Editing a minibinder against an Acetobacter orientalis lysozyme inhibitor domain protein

The surface this binder covers consists of a short helical stretch, the loop that follows it, and a second loop from farther along the chain. It belongs to a C-type lysozyme inhibitor domain-containing protein from Acetobacter orientalis. All structures and binding effects here are computed predictions, not experimental findings.

The target sequence is: MARKISKPNKQISVSAIVLGLLLTACTQAQQPVGAEQGAIHIPVQHAEPIHTQQAAYHCTGSASLLAHIGPETTQVRYINAGAISLAVLPVDGQTQVFSNVIAASGAKYVAGEFVWWTKGSTAFFSSALLNNTGTLTCQETKPDTTHP

The starting binder, 64 residues long, is: SYDDDYYNFVIEYENQDGERKEFPLEIEKSYSDDSYDDAYREAREVYEILRRNPRYSNVRFSPQ

Computed backbone of the complex, before any changes:
């Protein structure tokens, strides 16, 4: 009656190796610990250069729309990389990413209900949901070298 | 100019630089019997938008 089969339940060595490798692989997705700000990473599949521009605007118009974009100078970041065309600006105190859409003129960008539409140094901000509020007219501000 | 064509409100707030700012609101009078109440509601809505914005603090609303 041969009853003693040595258990190769030395699974400790095999399981520990496999478990160790899995843990190492899981920890490879580490991010920088410096959490001063969050980031979003979008890989660009075409070898297109990434162009980023920033512009500041002073907006006038409906008080309701102006409250959404903020009563102070609005900073807008434009990001272009191949087919990617984005406008990034704060709305309601939060960074919003506006995606480019087809327009007859200028560059039109949308995020939720909001529209940011540029034409030269002028931009227009509107809401598809706010009845009768019209649009904000926003003028690009130059680096201020004078104060009247 | 004729200020009688407008209701005036002021929203005060503190920005992230610690500066105290004013946002004056001029809302055109309408022919409605509810003209002031409609203007006040609009100004109040602007106040609530700014008050909820985490970039601002100590937001105050003053009808004029």
């Amino acid at each position: 009656m041969a009853r003693k089969i040595s258990k190769p339940n030395k699974q400790i060595s095999v399981s520990a190796i496999v478990l160790g490798l899995l843990l190492t692989a899981c920890t490879q997705a580490q991010q920088p610990v410096g959490a001063e700000q969050g980031a979003i990473h979008i890989p660009v599949q075409h070898a297109e250069p990434i162009h980023t521009q920033q512009a500041a605007y002073h907006c006038t118009g409906s008080a309701s729309l102006l409250a959404h974009i903020g009563p102070e100078t609005t900073q807008v970041r434009y990001i272009n990389a191949g087919a990617i065309s984005l406008a990034v600006l704060p709305v309601d105190g939060q960074t919003q990413v506006f995606s480019n859409v087809i327009a007859a003129s200028g560059a039109k960008y949308v995020a939720g209900e909001f529209v940011w539409w540029t034409k030269g140094s002028t931009a227009f901000f509107s809401s598809a949901l706010l009845n009768n509020t019209g649009t904000l007219t926003c003028q690009e501000t130059k680096p201020d070298t004078t104060h009247p | 100019s004729y200020d009688d064509d407008y209701y005036n409100f002021v929203i005060e707030y503190e920005n992230q630089d610690g500066e105290r700012k004013e946002f004056p609101l001029e809302i055109e009078k309408s022919y409605s019997d509810d003209s002031y109440d409609d203007a006040y509601r609009e100004a109040r809505e602007v106040y609530e938008i700014l008050r909820r914005n985490p970039r601002y603090s100590n937001v105050r609303f003053s009808p004029q």

At the start, the binder's helix lays V46 against target A63, I49 against target A67 and H68, and L50 against target A67 and P71. From the binder's first strand, Y13 rests on target P71 and E72, and both Y13 and N15 hydrogen-bond to that glutamate. F23, on the second strand, covers target L66 and P71. In the loop after the binder's helix, R55 meets target G93 and Y56 meets target P71. Each variant is made from the best design so far, the incumbent, and judged against it.

At first pass, E45→R with Y56→F seems to hurt predicted binding. E45, in the binder's helix, has no steady target contact, while Y56 lies against target P71. The edits reverse a charge and remove a hydroxyl, and the variant has no reliable bound pose. Because they come together, neither can be blamed alone. Both are dropped.

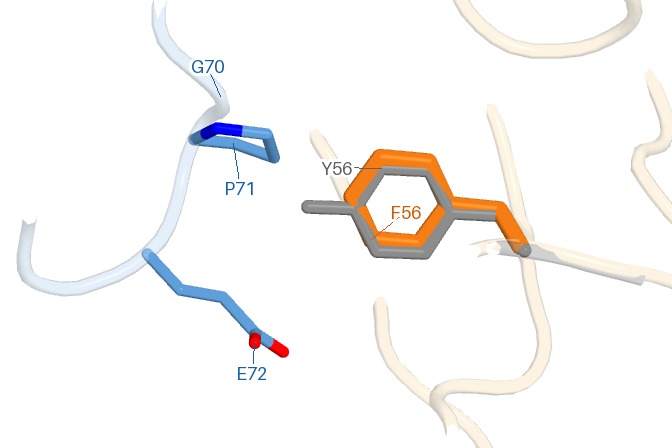
Y56→F laid onto the earlier pose near target G70, P71 and E72, with the old side chain gray, the new one orange and target residues blue. Dashes in these pictures mark polar contacts in a single prediction; a bond that most other predictions lack is treated as absent in the text.

L50→W, compared with the incumbent, is predicted to reduce affinity. The leucine reaches from the binder's helix to target A67 and P71, and with tryptophan the binder cannot be placed with confidence. Both side chains are hydrophobic, so the likely problem is fitting a broad, rigid ring into a leucine's space.

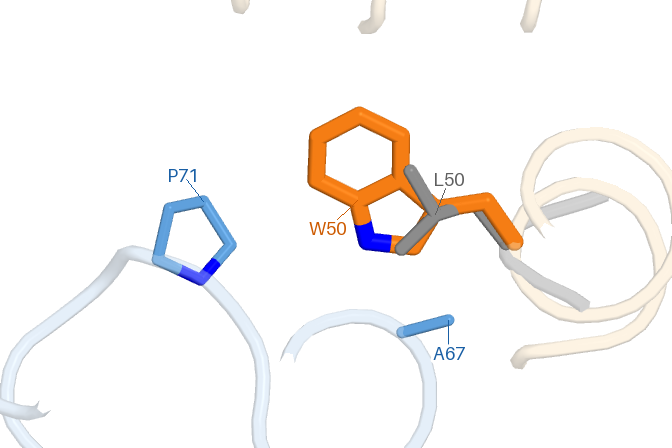
L50→W beside target A67 and P71.

The sequence containing Y6→D and I49→Q is modeled as binding more loosely. Y6, on the first strand, makes no lasting contact, whereas I49 covers target A67 and H68. The new pose is uncertain. A polar amide at a nonpolar contact is the natural suspect, but this pair cannot establish that.

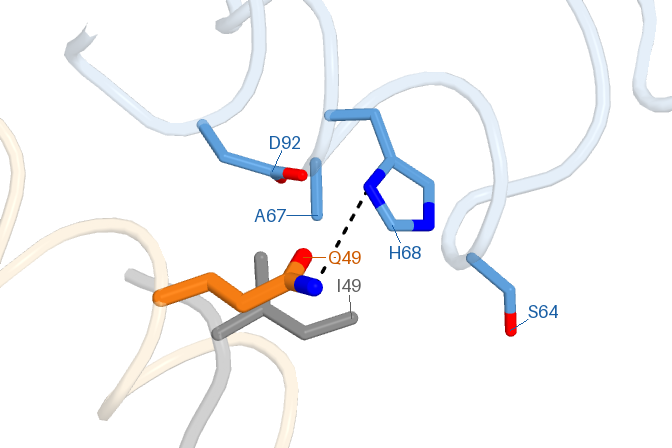
I49→Q with target S64, A67, H68 and D92.

The next edit modeled is N53→Y, and it appears to impair binding. N53, in the loop after the binder's helix, only grazes target D92 and G93, yet the tyrosine variant finds no convincing pose. The ring may crowd the target or disturb the binder's loop, though such light contacts do not settle the matter.

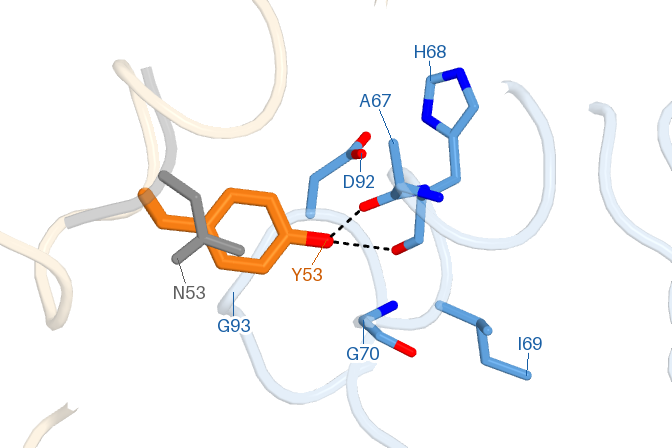
N53→Y with target A67 through G70, D92 and G93.

The affinity of the variant with Y13→S and L50→K is estimated to be far lower than the incumbent's. Both original residues touch target P71, and no dependable pose remains. Serine is probably too short to reproduce the tyrosine's hydrogen bond to target E72, and lysine brings a charge to a nonpolar patch. Either or both could be responsible.

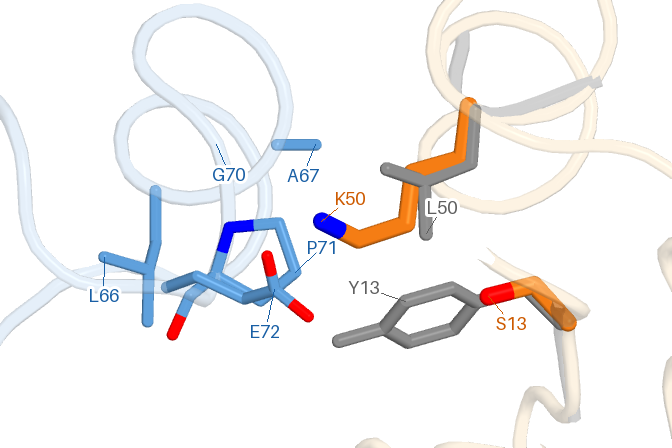
Y13→S and L50→K laid onto the earlier pose, with target L66, A67, G70, P71 and E72.

Following N53→G, the binder is expected to bind less tightly. The asparagine's faint contact with target D92 and G93 gives way to an uncertain pose. Glycine cannot crowd anything, so bulk alone does not explain this position. Perhaps asparagine helps shape the binder's loop.

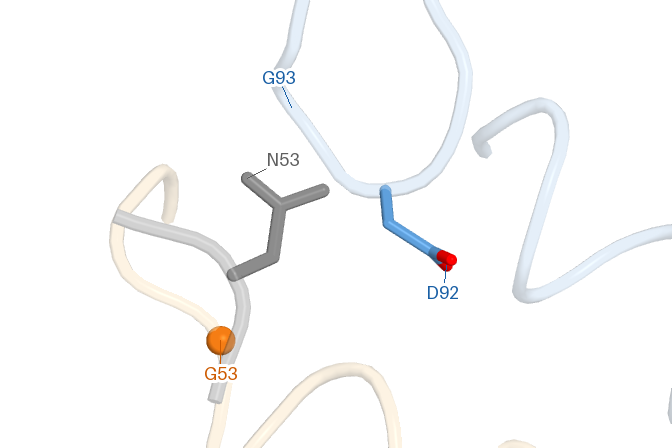
N53→G near target D92 and G93.

A quick look at V46→K suggests that it badly hurts predicted binding. The helix valine sits against target A63, and the lysine variant has no trustworthy placement. An alanine methyl offers nothing to compensate a charge drawn out of water, and the long side chain may also lack room.

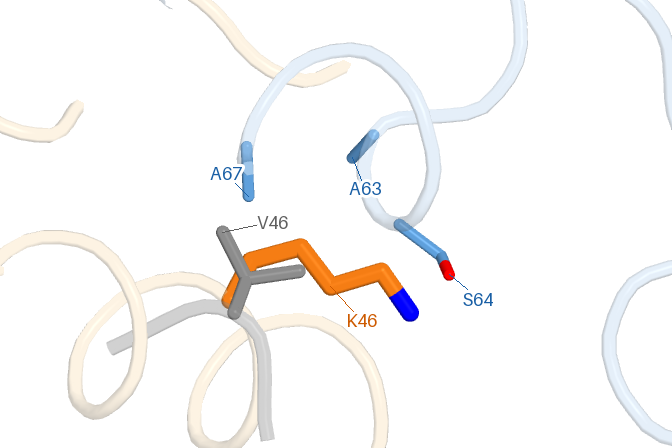
V46→K with target A63, S64 and A67.

I49→Q alone, set against the incumbent, is predicted to reduce affinity. Isoleucine's fit on target A67 and H68 again gives way to an unresolved pose. This edit therefore does harm without Y6→D, plausibly because an amide is a poor substitute for branched hydrocarbon. The starting design is still the incumbent.

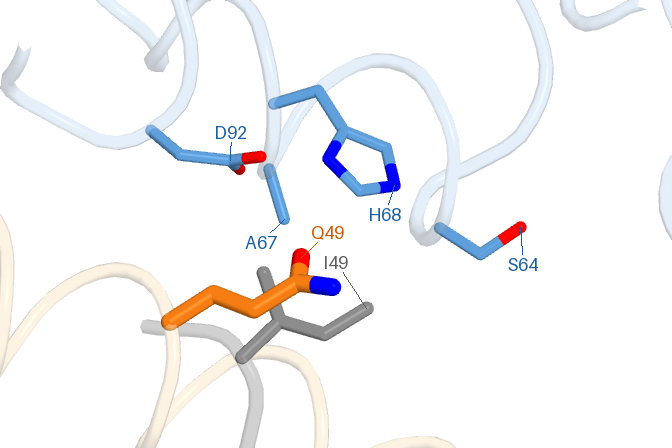
I49→Q beside target S64, A67, H68 and D92.

The sequence containing L25→W is predicted to bind more tightly. Leucine on the binder's second strand scarcely reaches target A63, while tryptophan settles against it. The larger ring seems to fill unused space, unlike at binder position 50, where leucine already makes good contact. This variant becomes the incumbent.

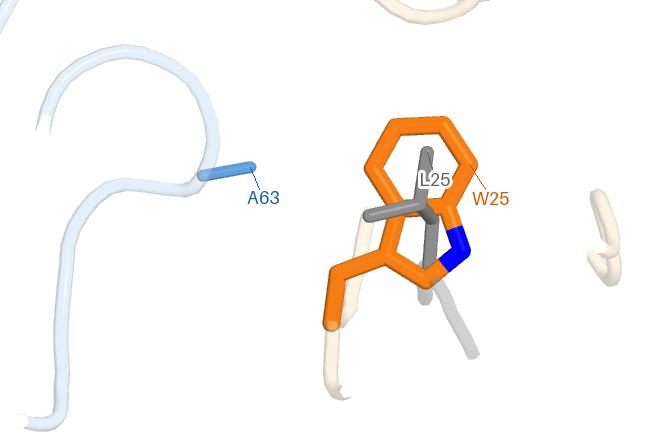
L25→W beside target A63.

Modeled here is I49→D, which appears to impair binding severely. With aspartate replacing the helix residue that covers target A67 and H68, no reliable complex emerges. Burying a carboxylate is costly, and nearby target D92 could add repulsion.

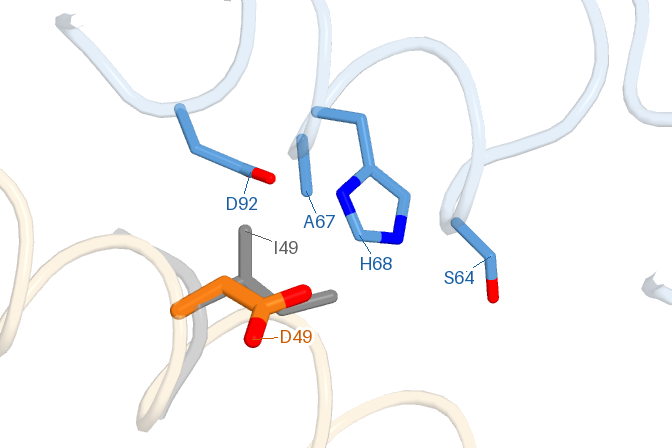
I49→D laid onto the earlier pose, with target S64, A67, H68 and D92.

With Y13→N and I49→K, affinity is estimated to be far below the incumbent's. The variant gives up both the ring on target P71 and E72 and the isoleucine on target A67 and H68, and its pose is uncertain. Losing nonpolar surface on both strand and helix is a plausible cause, but the two shares cannot be separated.

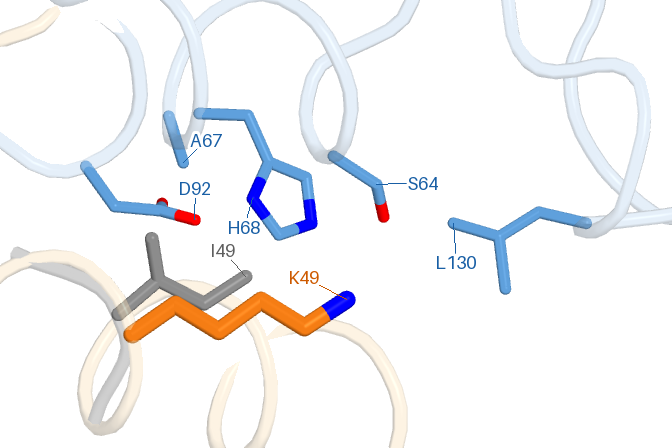
I49→K laid onto the earlier pose, with target S64, A67, H68, D92 and L130.

Following P54→S, the binder is expected to hold the target about as tightly as the incumbent does. The loop proline brushes target D92, G93 and Q94, and serine instead hydrogen-bonds to the backbone of G93. An exposed hydrogen bond often gains little because it replaces one to water, which may apply here. The edit is not kept.

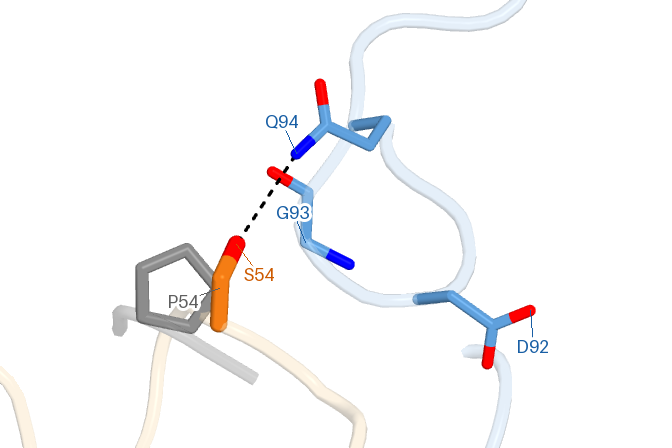
P54→S with target D92, G93 and Q94.

On a quick pass, N53→L seems to hurt predicted binding greatly. The asparagine only skims target D92 and G93, so its contacts do not explain why the pose becomes unreliable. Leucine is similar in size but nonpolar. Taken with tyrosine and glycine, it suggests that the binder's loop depends on the amide itself.

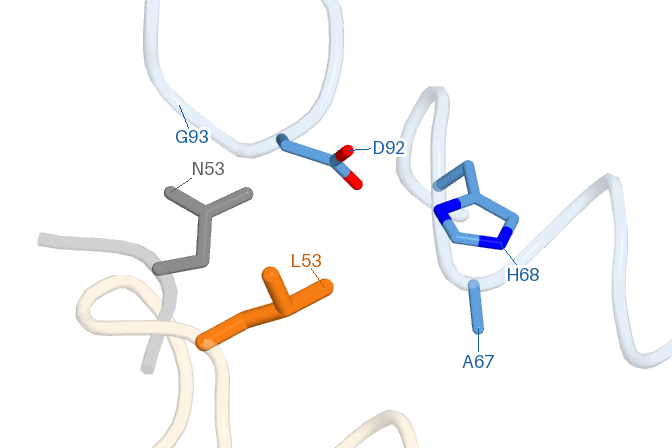
N53→L with target A67, H68, D92 and G93.

N15→V, compared with the incumbent, is predicted to roughly preserve affinity. In the incumbent this first-strand asparagine makes only glancing contact with target E72, and valine does likewise. Elsewhere, binder I49 gains contact with target S64 and binder Y56 hydrogen-bonds to target E72, while binder L50 and Y56 come off target P71. These changes may offset one another. The incumbent stays.

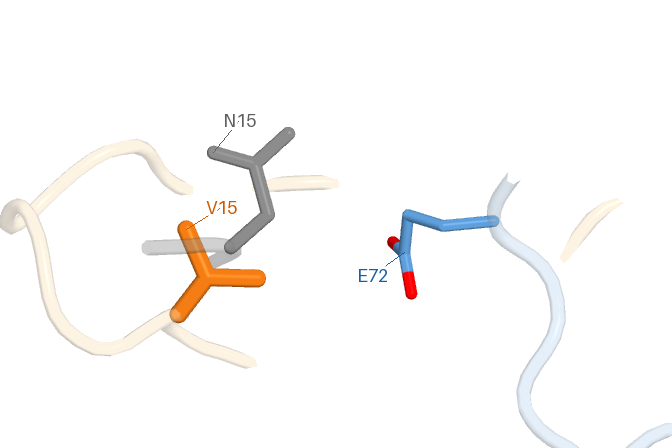
N15→V beside target E72.

The sequence containing I49→H is computed to bind far more loosely. Histidine puts a flat, polar ring where isoleucine meets target A67 and H68, and the binder cannot be placed reliably. Every replacement tried at this helix position is more polar and fares worse, which points to a need for aliphatic packing.

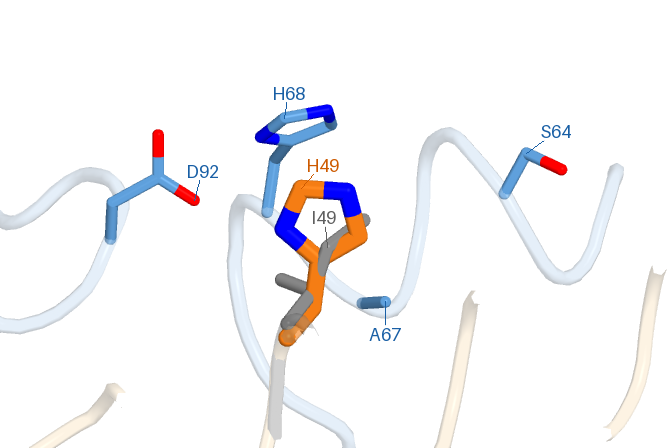
I49→H with target S64, A67, H68 and D92.

What is modeled in this case is V46→F, and it appears to weaken binding sharply. In the incumbent, the valine nestles against target A63 and A67, whereas phenylalanine yields no credible pose. Since a charged chain and a hydrophobic ring both do badly, the gap between the two helices probably admits only a compact residue.

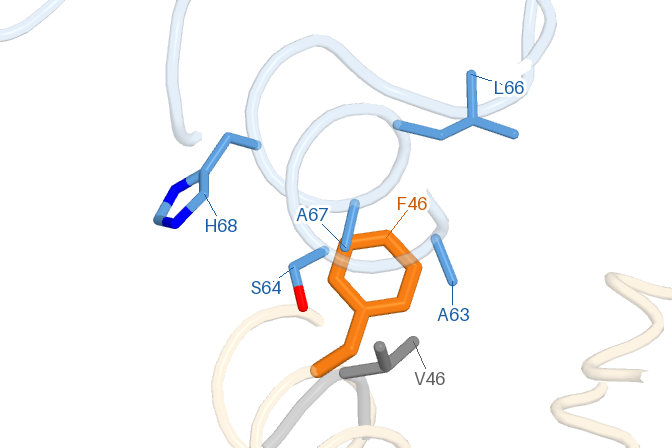
V46→F laid onto the earlier pose, with target A63, S64, L66, A67 and H68.

The N8→H variant's affinity is estimated to be higher than the incumbent's. Neither residue at this first-strand position touches the target steadily. Binder V46 gains contact with target S64, but binder Y13 loses its packing and hydrogen bond with target E72, and binder L50 leaves target P71. The contacts do not explain the gain, which may be indirect. N8→H joins L25→W in the incumbent.

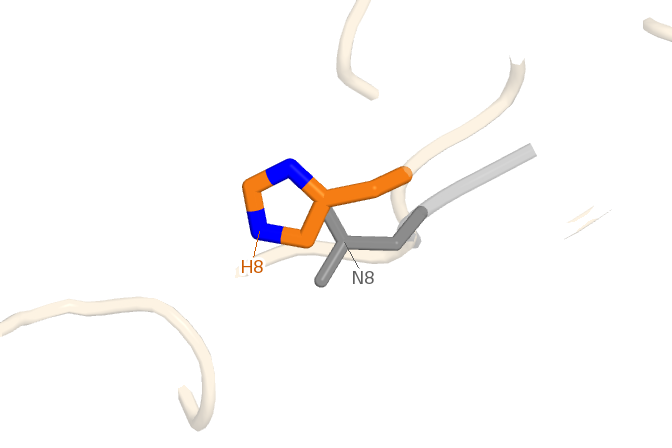
N8→H, with no target residue close enough to be drawn.

Following I11→V and R55→L, the binder is expected to bind more tightly. Position 11, on the first strand, has no steady target contact before or after. In the loop, arginine lies against target P90 and G93, while leucine keeps only G93, and binder N53 loses its packing on target D92. A shorter, less flexible side chain may be cheaper to fix against glycine, but neither edit can take the credit alone. Both are carried forward.

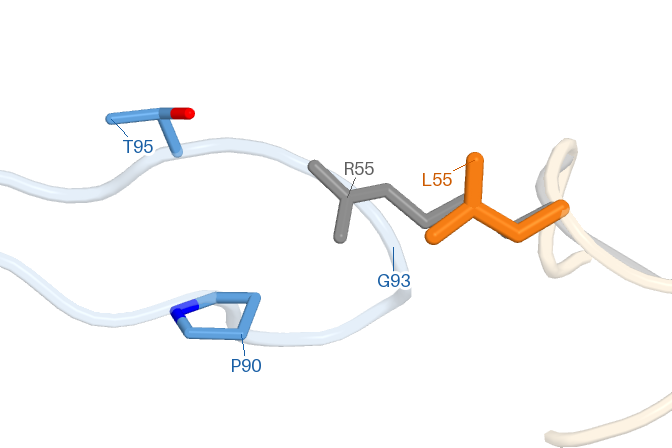
R55→L with target P90, G93 and T95.

A quick reading of F23→P is that it badly hurts predicted binding. Phenylalanine spans target A63, L66 and P71, whereas proline makes no steady contact. The pose shifts, and binder W25 moves onto target L66, A67 and P71 without making up the loss. Proline also lacks a backbone NH, so it may distort the second strand as well as remove the aromatic ring. The edit is dropped.

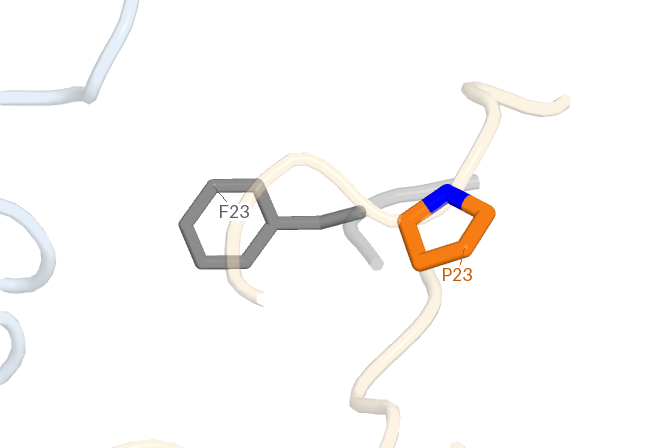
F23→P with the old binder laid onto the new pose and no target residue close enough to be drawn.

The best design overall carries N8→H, I11→V, L25→W and R55→L. Its interface is modeled with confidence, and it is predicted to bind far better than the starting design.

Its sequence is: SYDDDYYHFVVEYENQDGERKEFPWEIEKSYSDDSYDDAYREAREVYEILRRNPLYSNVRFSPQ

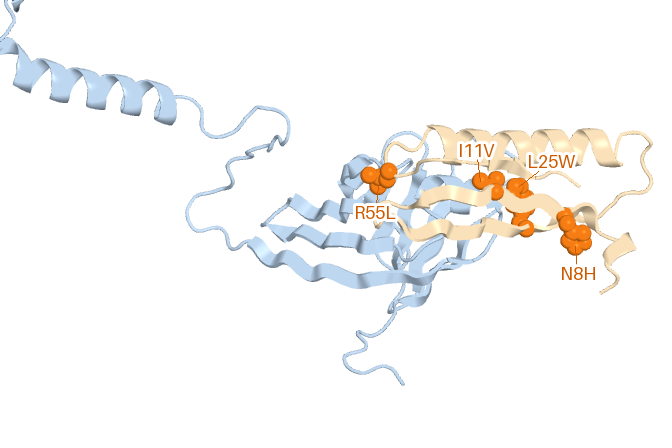
The whole final complex, with the target pale blue, the binder pale orange and side chains that differ from the start as orange spheres.

The predictions favor a binder that covers target A63, L66, A67 and P71 with nonpolar side chains of well-matched size. On the binder's helix, that means a compact valine at 46, isoleucine at 49 and leucine at 50. The second strand suits aromatic rings, with F23 spanning the patch and W25 reaching target A63. Binder Y13 and Y56 also lie on target P71, though neither is edited alone. In the final model, binder Y13 and N15 both hydrogen-bond to target E72, but position 15 tolerates valine. Binder E19 sits near that same glutamate, a possible repulsion that remains untested.

In the binder's loop, the predictions favor keeping N53, accept proline or serine at 54, and place L55 against target G93, although its benefit is seen only together with V11. H8 is favored for reasons the contacts leave open. The changes to avoid are polar or charged residues at the helix contacts, large rings at binder positions 46 and 50, and proline in place of F23. Extra bulk is favored at position 25, where the original side chain falls just short of packing against the target.